# Reading a minibinder's interface, side chain by side chain

The starting design is a 76-residue minibinder that lays its second helix across the target, with support from its first helix, the connecting loop and its tail. The target is a dinitrogenase iron-molybdenum cofactor biosynthesis domain-containing protein from Eubacteriales.

Target sequence: MYIAVAADGKNLDSKVSDEFERCLYLLIVNMNDLSFTVIKNDNLSERASAENLASAVLSYNCEALITGDIRPLAFNILADAYVTRLFGADSSVKNALELMEKGSLKIIKNYDGTEKCSGHHH

Starting design: MTDKEKLIMRIRNHRRGLRRRFDNLIDDLRSGELSAEEVKRTMKLYLYLFVRSVKRLVQAYKTGGDLSTKDDAAAQ

The two are predicted to dock like this:
């Protein structure tokens, strides 16, 4: 099972990023052995970061993303692909993974004004 | 309390936490905050993590390790 983590550093001791689109790195963690791949965010623009980071999450078949705040474009890409989004800011990557395992991270639900009711998903 | 009784207690605490998380997902489905497909996938995540936690508890029980602080926090 793969879990993506938006981080401000390259390792599991790094801080979870406060903002998904502005993270320095995306860590793709294999929960079986805690090995991980580091993906650099070029951060060329908010739109480019949202698309590129979300695409990486999907290409690795991640079940969930741990991050701080996330803006509508990236939120909708991940929600439409049913990737669970978990709020993990104020923690290291390692601590956030432990909190997720305990079920202690809150799900990031509907970003303000971005999701339509049932008719959108038919 | 015996080591077996401690193991049973910790498994029961994890089960109680899992039930609470499923109830919250069902509430989110009812309110429309999550789609049915997202609820299904989040349940899959929580089940995987529950099984992973039980495996870790059983391994520590076999080796006499200390898991009390971490696993007690998960039950809350």
């Amino acid at each position: 099972m793969y879990i993506a983590v938006a981080a401000d550093g390259k390792n599991l001791d790094s801080k979870v990023s406060d903002e998904f689109e502005r993270c320095l790195y995306l860590l793709i963690v294999n929960m079986n052995d805690l090995s991980f791949t580091v993906i650099k965010n070029d951060n060329l623009s908010e739109r480019a970061s949202a698309e590129n980071l979300a695409s990486a999450v999907l290409s690795y078949n991640c079940e969930a993303l741990i991050t701080g705040d996330i803006r509508p474009l990236a939120f909708n890409i991940l929600a439409d692909a049913y990737v669970t989004r978990l709020f993990g800011a104020d923690s290291s990557v390692k601590n956030a993974l432990e909190l997720m395992e305990k079920g202690s991270l809150k799900i990031i639900k509907n970003y303000d004004g971005t999701e339509k009711c049932s008719g959108h998903h038919h | 309390m015996t080591d077996k009784e401690k193991l049973i207690m910790r498994i029961r605490n994890h089960r109680r936490g899992l039930r609470r998380r499923f109830d919250n997902l069902i509430d989110d489905l009812r309110s429309g905050e999550l789609s049915a497909e997202e609820v299904k996938r989040t349940m899959k995540l929580y089940l995987y993590l529950f099984v992973r936690s039980v495996k870790r508890l059983v391994q520590a029980y076999k080796t006499g390790g200390d898991l009390s602080t971490k696993d007690d926090a998960a039950a809350q």

Nothing here has been measured in an assay; all structures and effects on binding are a model's predictions.

Early in the binder's second helix, Glu38 and Lys44 form salt bridges with target Arg85 and Glu63. Farther along, binder Leu45, Tyr48 and Leu49 cover a patch formed by target Met1, Met31 and Met100. Each mutant is made from the best binder so far, called the parent.

## The second helix and its surroundings

Q: Can the L25A/S53N/T63S mutant out-bind the starting design?

A: No, it is predicted to fall far short. In the parent, binder Leu25 grazes target Ile107, binder Ser53 grazes target Glu101, and binder Thr63 has no lasting partner. The mutant cannot be placed reliably, and such light contacts do not explain the loss.

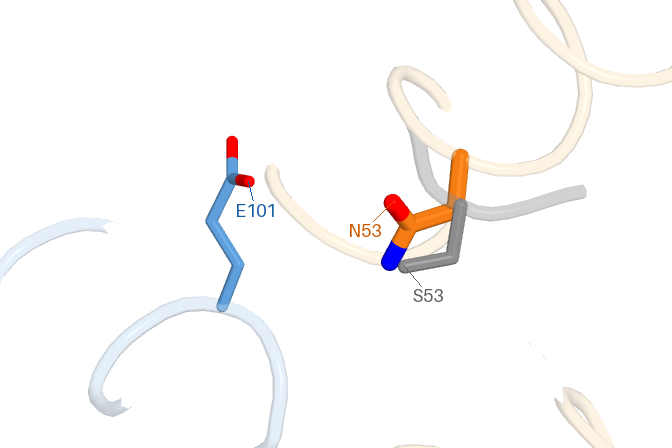
S53N near target Glu101, with the old side chain gray, the new one orange and the target blue. In every panel, a dashed line is a polar contact in that particular model; the discussion ignores those that don't recur across predictions.

Q: What is the expected affinity change for Y46T/R52E?

A: None to speak of. Binder Arg52 bonds to the backbone of target Met31 and pairs with target Glu101, whereas glutamate only brushes target Asn32. Y46T removes a faint touch on target Ile107. The binder shifts and trades contacts, gaining a salt bridge from its Glu33 to target Lys109, which may help offset the losses.

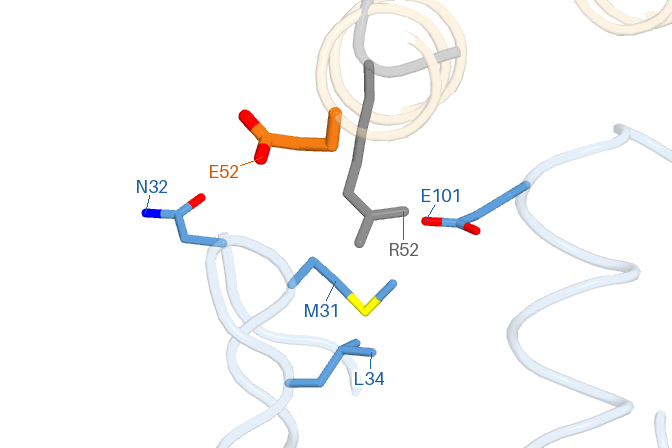
R52E with target Met31, Asn32, Leu34 and Glu101.

Q: Where does E38W/Y48R land relative to the parent?

A: Below it in predicted binding, with no dependable placement. Tryptophan cannot reproduce the salt bridge from binder Glu38 to target Arg85. Arginine puts a charge where binder Tyr48 lies against target Met1 and Met31 and hydrogen-bonds to Asn32. Either change could be responsible.

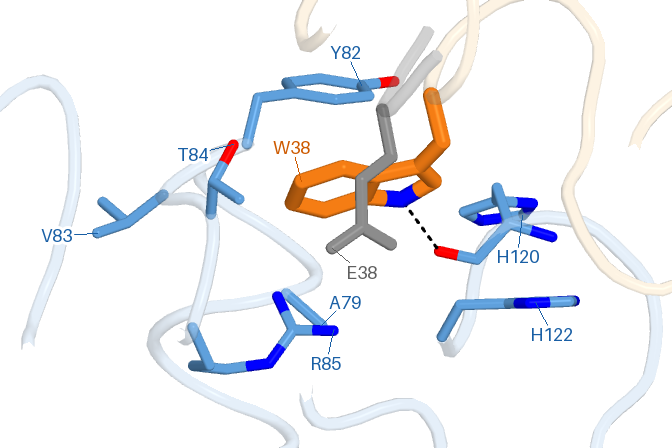
E38W with nearby target residues including Ala79, Tyr82 and Arg85.

Q: Does T42N/L49R/S53H reduce the binder's affinity?

A: Yes, predicted affinity drops sharply, and the binding arrangement becomes uncertain. The mutations replace binder Thr42, which hydrogen-bonds to target Thr84, binder Leu49, which rests on target Met100 and Glu101, and the binder's lightly engaged Ser53. Forcing arginine's charge against the methionine patch is one plausible cost.

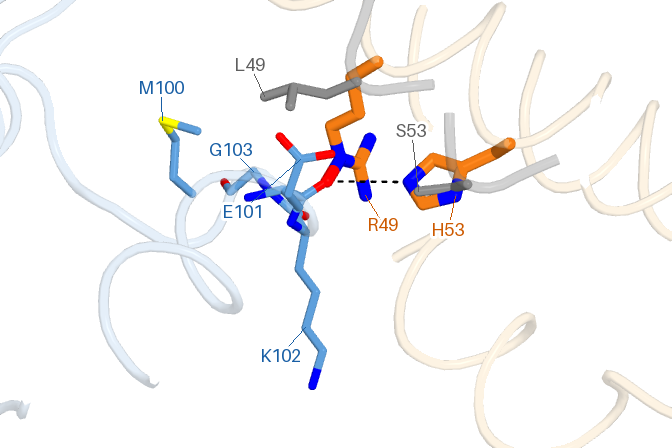
L49R and S53H with target Met100, Glu101, Lys102 and Gly103.

## Around target Glu63 and Thr84

Q: Should R41K/K70E go into the affinity-maturation round?

A: It is optional; predicted binding seems unaffected, so the starting design remains the parent. Binder Lys41 keeps arginine's contact with target Tyr82 and gains a salt bridge to Glu63. As the binder shifts, however, its Lys44 loses that same partner, suggesting an even exchange. Binder position 70 only skims the target with either charge.

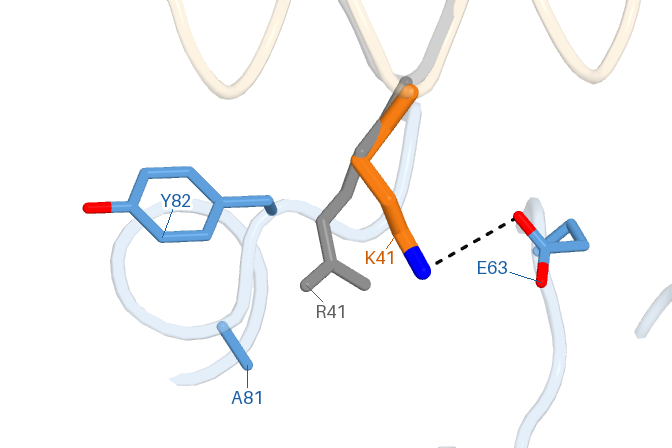
R41K with target Glu63, Ala81 and Tyr82.

Q: True or false: with T42A, the binder no longer binds as well as the parent.

A: False; it is predicted to bind better, and becomes the new parent. Alanine gives up threonine's hydrogen bond and packing with target Thr84, leaving slight touches there and on target Ile107. Meanwhile, binder Leu45 gains contact with Thr84. A smaller side chain may let the helix settle more comfortably, which can be worth more than a hydrogen bond.

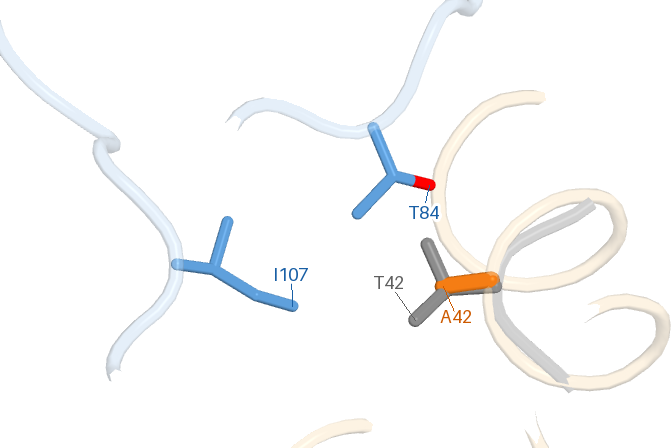
T42A with target Thr84 and Ile107.

Q: Can D28E/E38V/R41Y out-bind this parent?

A: No, its modelled binding is far weaker. Binder position 28 keeps its salt bridge to target Lys109, but binder positions 38 and 41 lose theirs to target Arg85 and Glu63. The valine merely grazes target Tyr82, while the new tyrosine leans on it. Packing there seems a poor substitute for the charge pairs.

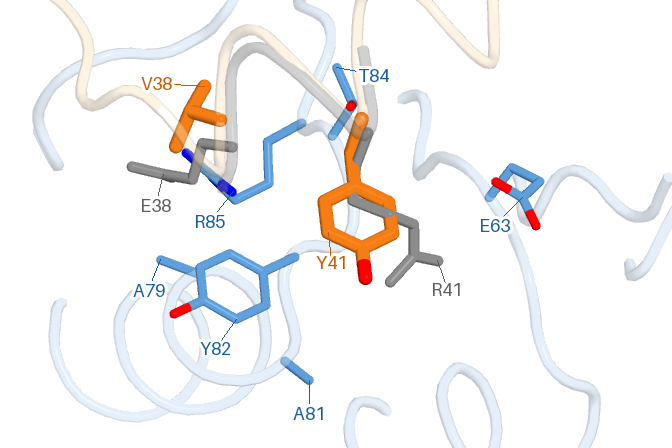
R41Y and E38V with target residues including Glu63, Tyr82 and Arg85.

Q: What affinity change is expected for K44R/S53N?

A: An increase, and both mutations are carried forward. Binder Arg44 preserves lysine's salt bridge to target Glu63, which binder Leu45 now also contacts, although binder Tyr48 leaves target Met31. Binder Asn53, longer than serine, reaches a hydrogen bond with the backbone of target Glu101. Either mutation may supply the gain. S53N also appeared in the first mutant, hinting that its companions caused that loss.

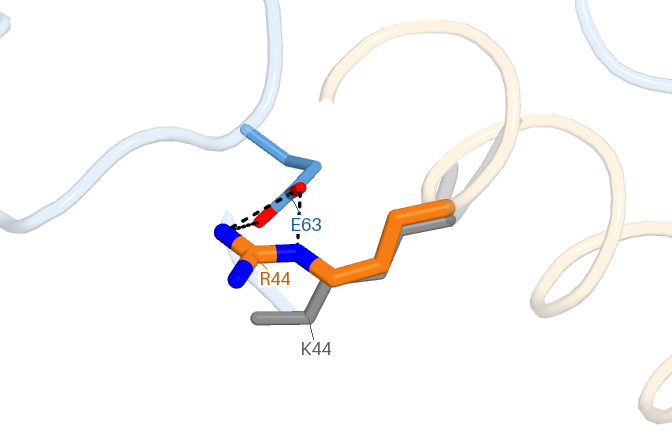
K44R with target Glu63.

Q: Where does R41E/Y48F/R56V stand against the parent?

A: Far below it in the predictions, with no trustworthy placement. Binder Arg41 pairs with target Glu63 and bonds to the backbone of target Ala81, so glutamate would probably bring like charges together. Y48F removes the hydroxyl available to target Asn32, and R56V removes the charge paired with target Glu101. Their separate costs are unknown.

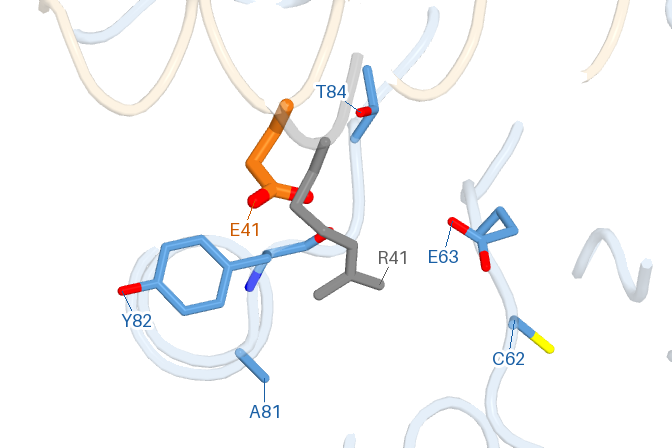
R41E with target residues including Glu63, Ala81 and Tyr82.

## The methionine patch and the binder's tail

Q: Does E37G/K40Y/L49F reduce affinity for the target?

A: No, predicted affinity rises, and this mutant becomes the parent. Binder Phe49 keeps leucine's contacts with target Met1, Met100 and Glu101 and extends to Met31. Aromatic rings sit well against flexible, sulfur-containing methionines, making this an attractive explanation. However, E37G also loosens contact with target Tyr82, and binder Leu34 and Glu38 gain packing on target Lys109 and Ala79, respectively. Binder position 40 stays unengaged. No single mutation can claim the credit.

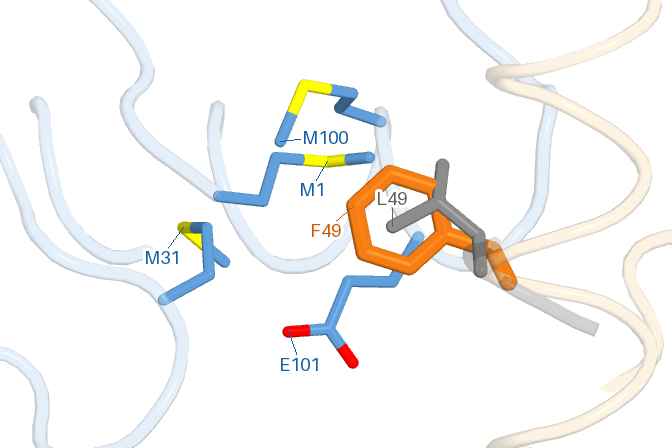
L49F with target Met1, Met31, Met100 and Glu101.

Q: Does D71P belong in the affinity-maturation round?

A: It is optional, since computed binding holds steady, and the parent stays. Neither aspartate nor proline at this position in the binder's tail makes a lasting target contact, so there appears to be little to gain or lose.

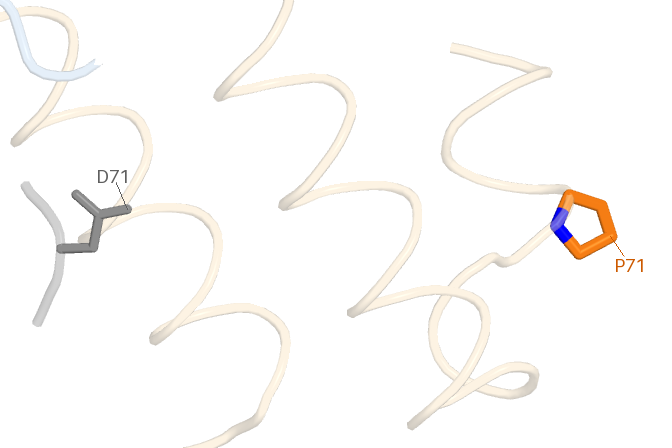
D71P, with the old binder laid onto the new pose and no target residue close enough to draw.

Q: True or false: F49N/A73E binds less well than the parent.

A: False; it is predicted to bind about as well, though it is not adopted. Binder Asn49 gives up the ring's methionine packing but hydrogen-bonds to the backbone of target Met100 and still contacts Glu101. A73E turns packing against target Lys102 into a salt bridge. New polar contacts may make up for the lost nonpolar ones.

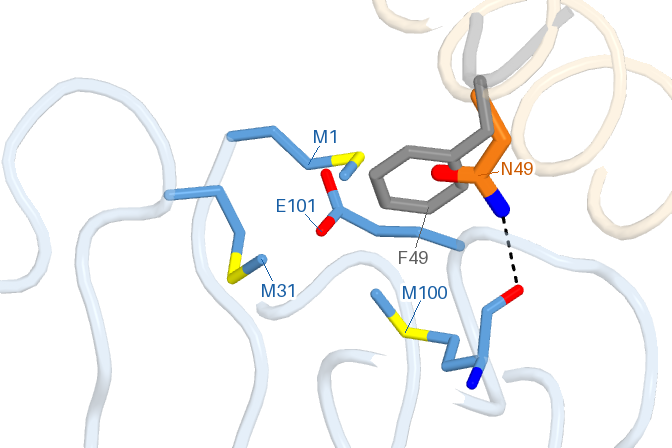
F49N with target Met1, Met31, Met100 and Glu101.

Q: Can Y46H/F49N/K62Q out-bind the parent?

A: No, the prediction is a tie. Binder Asn49 again finds the backbone of target Met100, while binder Arg52 moves against target Met31. Y46H loses only glancing contacts, and binder position 62 has no steady partner before or after. This tie comes without A73E, suggesting that asparagine is a workable alternative to the ring.

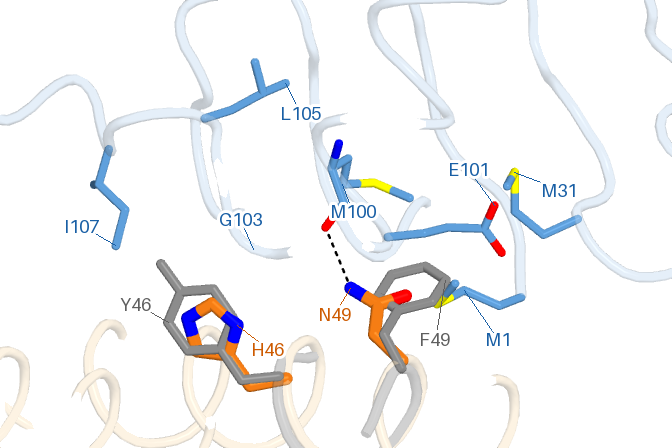
F49N and Y46H with target residues including Met1, Met31, Met100 and Ile107.

Q: What is the expected affinity change for Y48Q/A73D?

A: Hardly any. Binder Gln48 still rests on target Met1 but lacks tyrosine's hydrogen bond to target Asn32, and binder Asp73 keeps alanine's contact with target Lys102. Binder Leu45 and Phe49 lose some packing. The bond to Asn32 therefore looks dispensable.

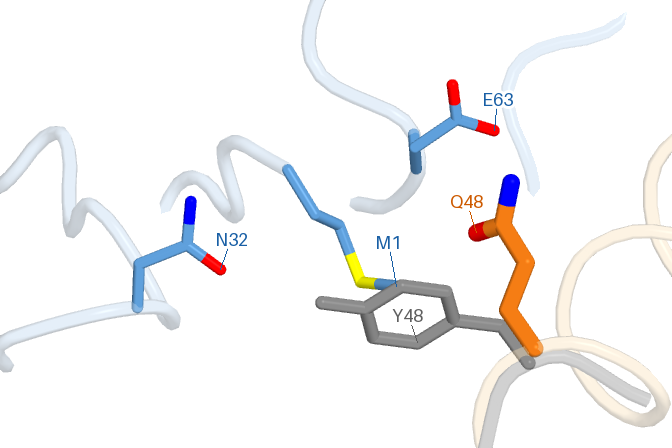
Y48Q with target Met1, Asn32 and Glu63.

## From target Arg85 across to Met100

Q: Where does L34R/E38V/R44D land relative to the parent?

A: Far below it in predicted binding, with no convincing arrangement on the target. The parent's contacts suggest several hazards. L34R puts a positive charge where leucine nestles against target Ile107 and Lys109, E38V removes the partner of target Arg85, and R44D confronts target Glu63 with another acid.

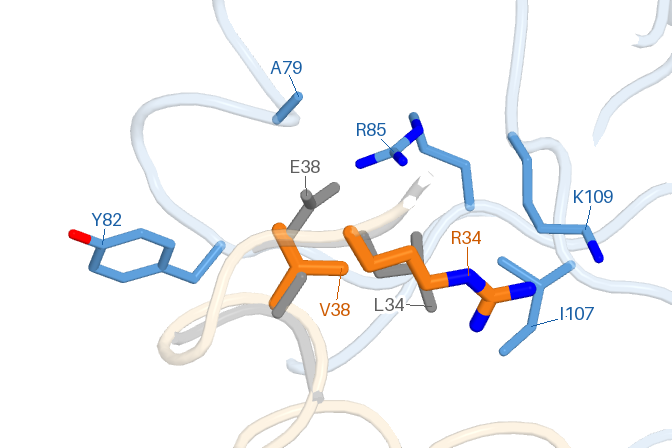
L34R and E38V, laid onto the parent's pose, with target Ala79, Tyr82, Arg85, Ile107 and Lys109.

Q: Does E38L/F49W reduce the binder's affinity?

A: Yes, modelled affinity falls steeply. Binder Leu38 retains packing against target Ala79 and Tyr82 but cannot pair with Arg85. Binder Trp49 holds target Met100 and Glu101 yet loses Met1 and Met31, and binder Leu45 leaves target Thr84. The missing charge, an oversized ring, or both could account for the drop.

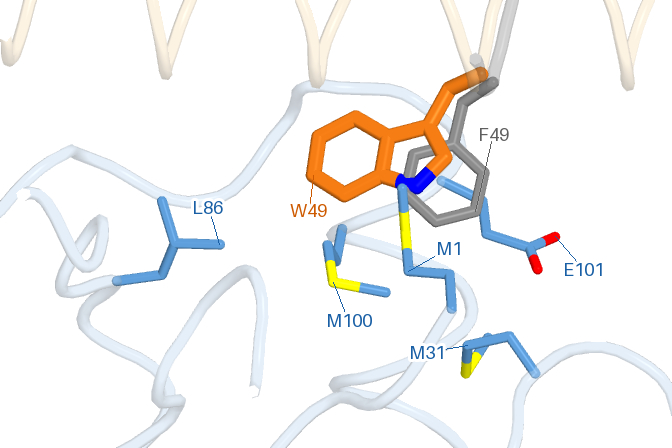
F49W with target Met1, Met31, Leu86, Met100 and Glu101.

## The first helix, the loop and the rim

Q: Should K4L go into the affinity-maturation round?

A: It is optional; predicted binding seems unchanged, and the parent is kept. This position on the binder's first helix lies away from the target, which offers the new leucine nothing to rest against.

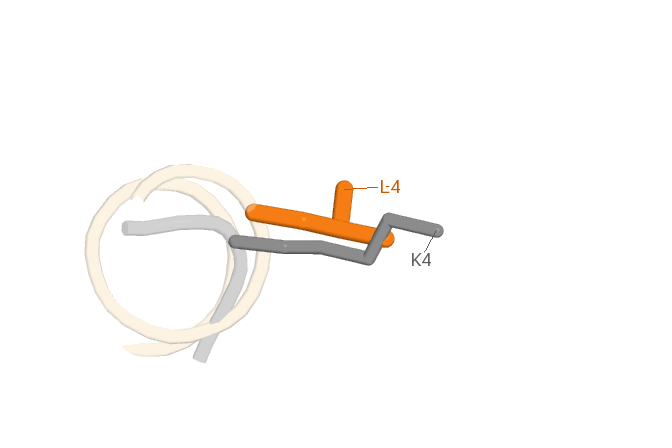
K4L, with no target residue close enough to draw.

Q: True or false: with L34A/Y46N/D71N, the binder no longer matches the parent.

A: True, it is predicted to bind less well. Shortening binder Leu34 to alanine removes its packing against target Ile107 and Lys109, and binder Leu45 loses target Glu63. Binder positions 46 and 71 make little or no contact and have tolerated other substitutions, so L34A is the likeliest cause, though it is not tested alone.

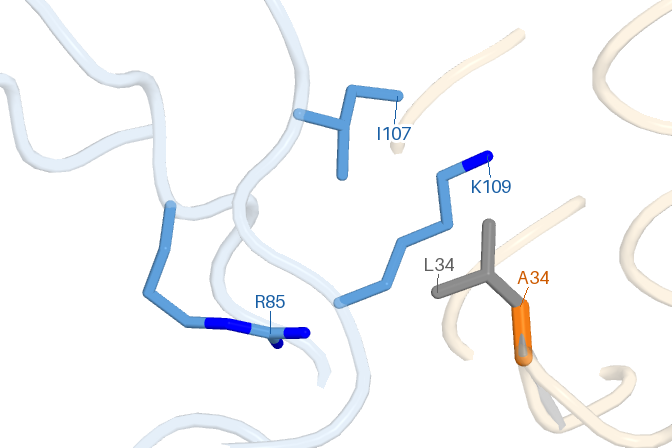
L34A with target Arg85, Ile107 and Lys109.

Q: Can R56A out-bind the parent?

A: No, it ties in predicted binding. Alanine erases the salt bridge from binder Arg56 to target Glu101 and offers nothing in return. Binder Arg52 also pairs with that glutamate in the parent, which may make Arg56 redundant.

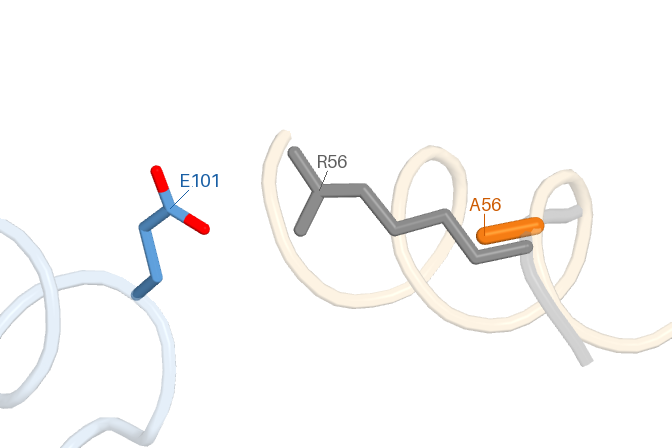
R56A with target Glu101.

## The interface as a whole

The best design carries E37G/K40Y/T42A/K44R/L49F/S53N and is predicted to bind far better than the start.

Final design: MTDKEKLIMRIRNHRRGLRRRFDNLIDDLRSGELSAGEVYRAMRLYLYFFVRNVKRLVQAYKTGGDLSTKDDAAAQ

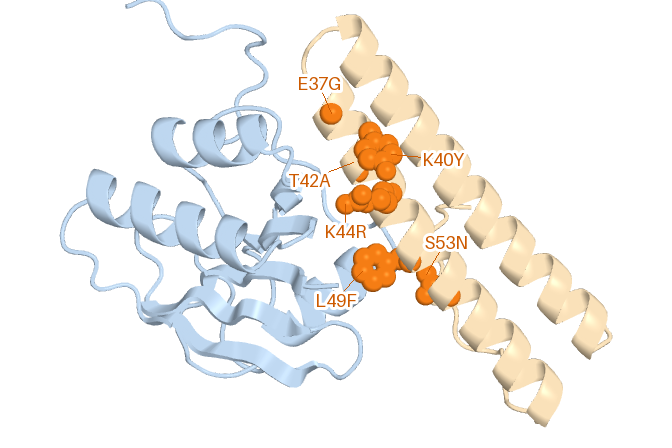
The final complex, with the target pale blue, the binder pale orange and side chains that differ from the start as orange spheres.

What does this target want? The predictions favor matched charges early in the binder's second helix: glutamate at 38 for target Arg85, and positive side chains at 41 and 44 for target Glu63. Every mutant that removes one of these charges fares worse, although each carries other mutations too. By contrast, the salt bridge from binder Arg56 appears expendable.

The predictions also favor a small side chain at binder position 42, beside the packing of binder Leu45, and a leucine at 34 to cover target Ile107. At binder position 49, phenylalanine suits the methionine patch, while asparagine does about as well with a backbone hydrogen bond. Binder position 48 accepts tyrosine or glutamate against target Met1.

On the less certain evidence of combined mutations, the binder should avoid nonpolar residues at 38, acids at 41 or 44, alanine or arginine at 34, arginine at 48 or 49, and tryptophan at 49.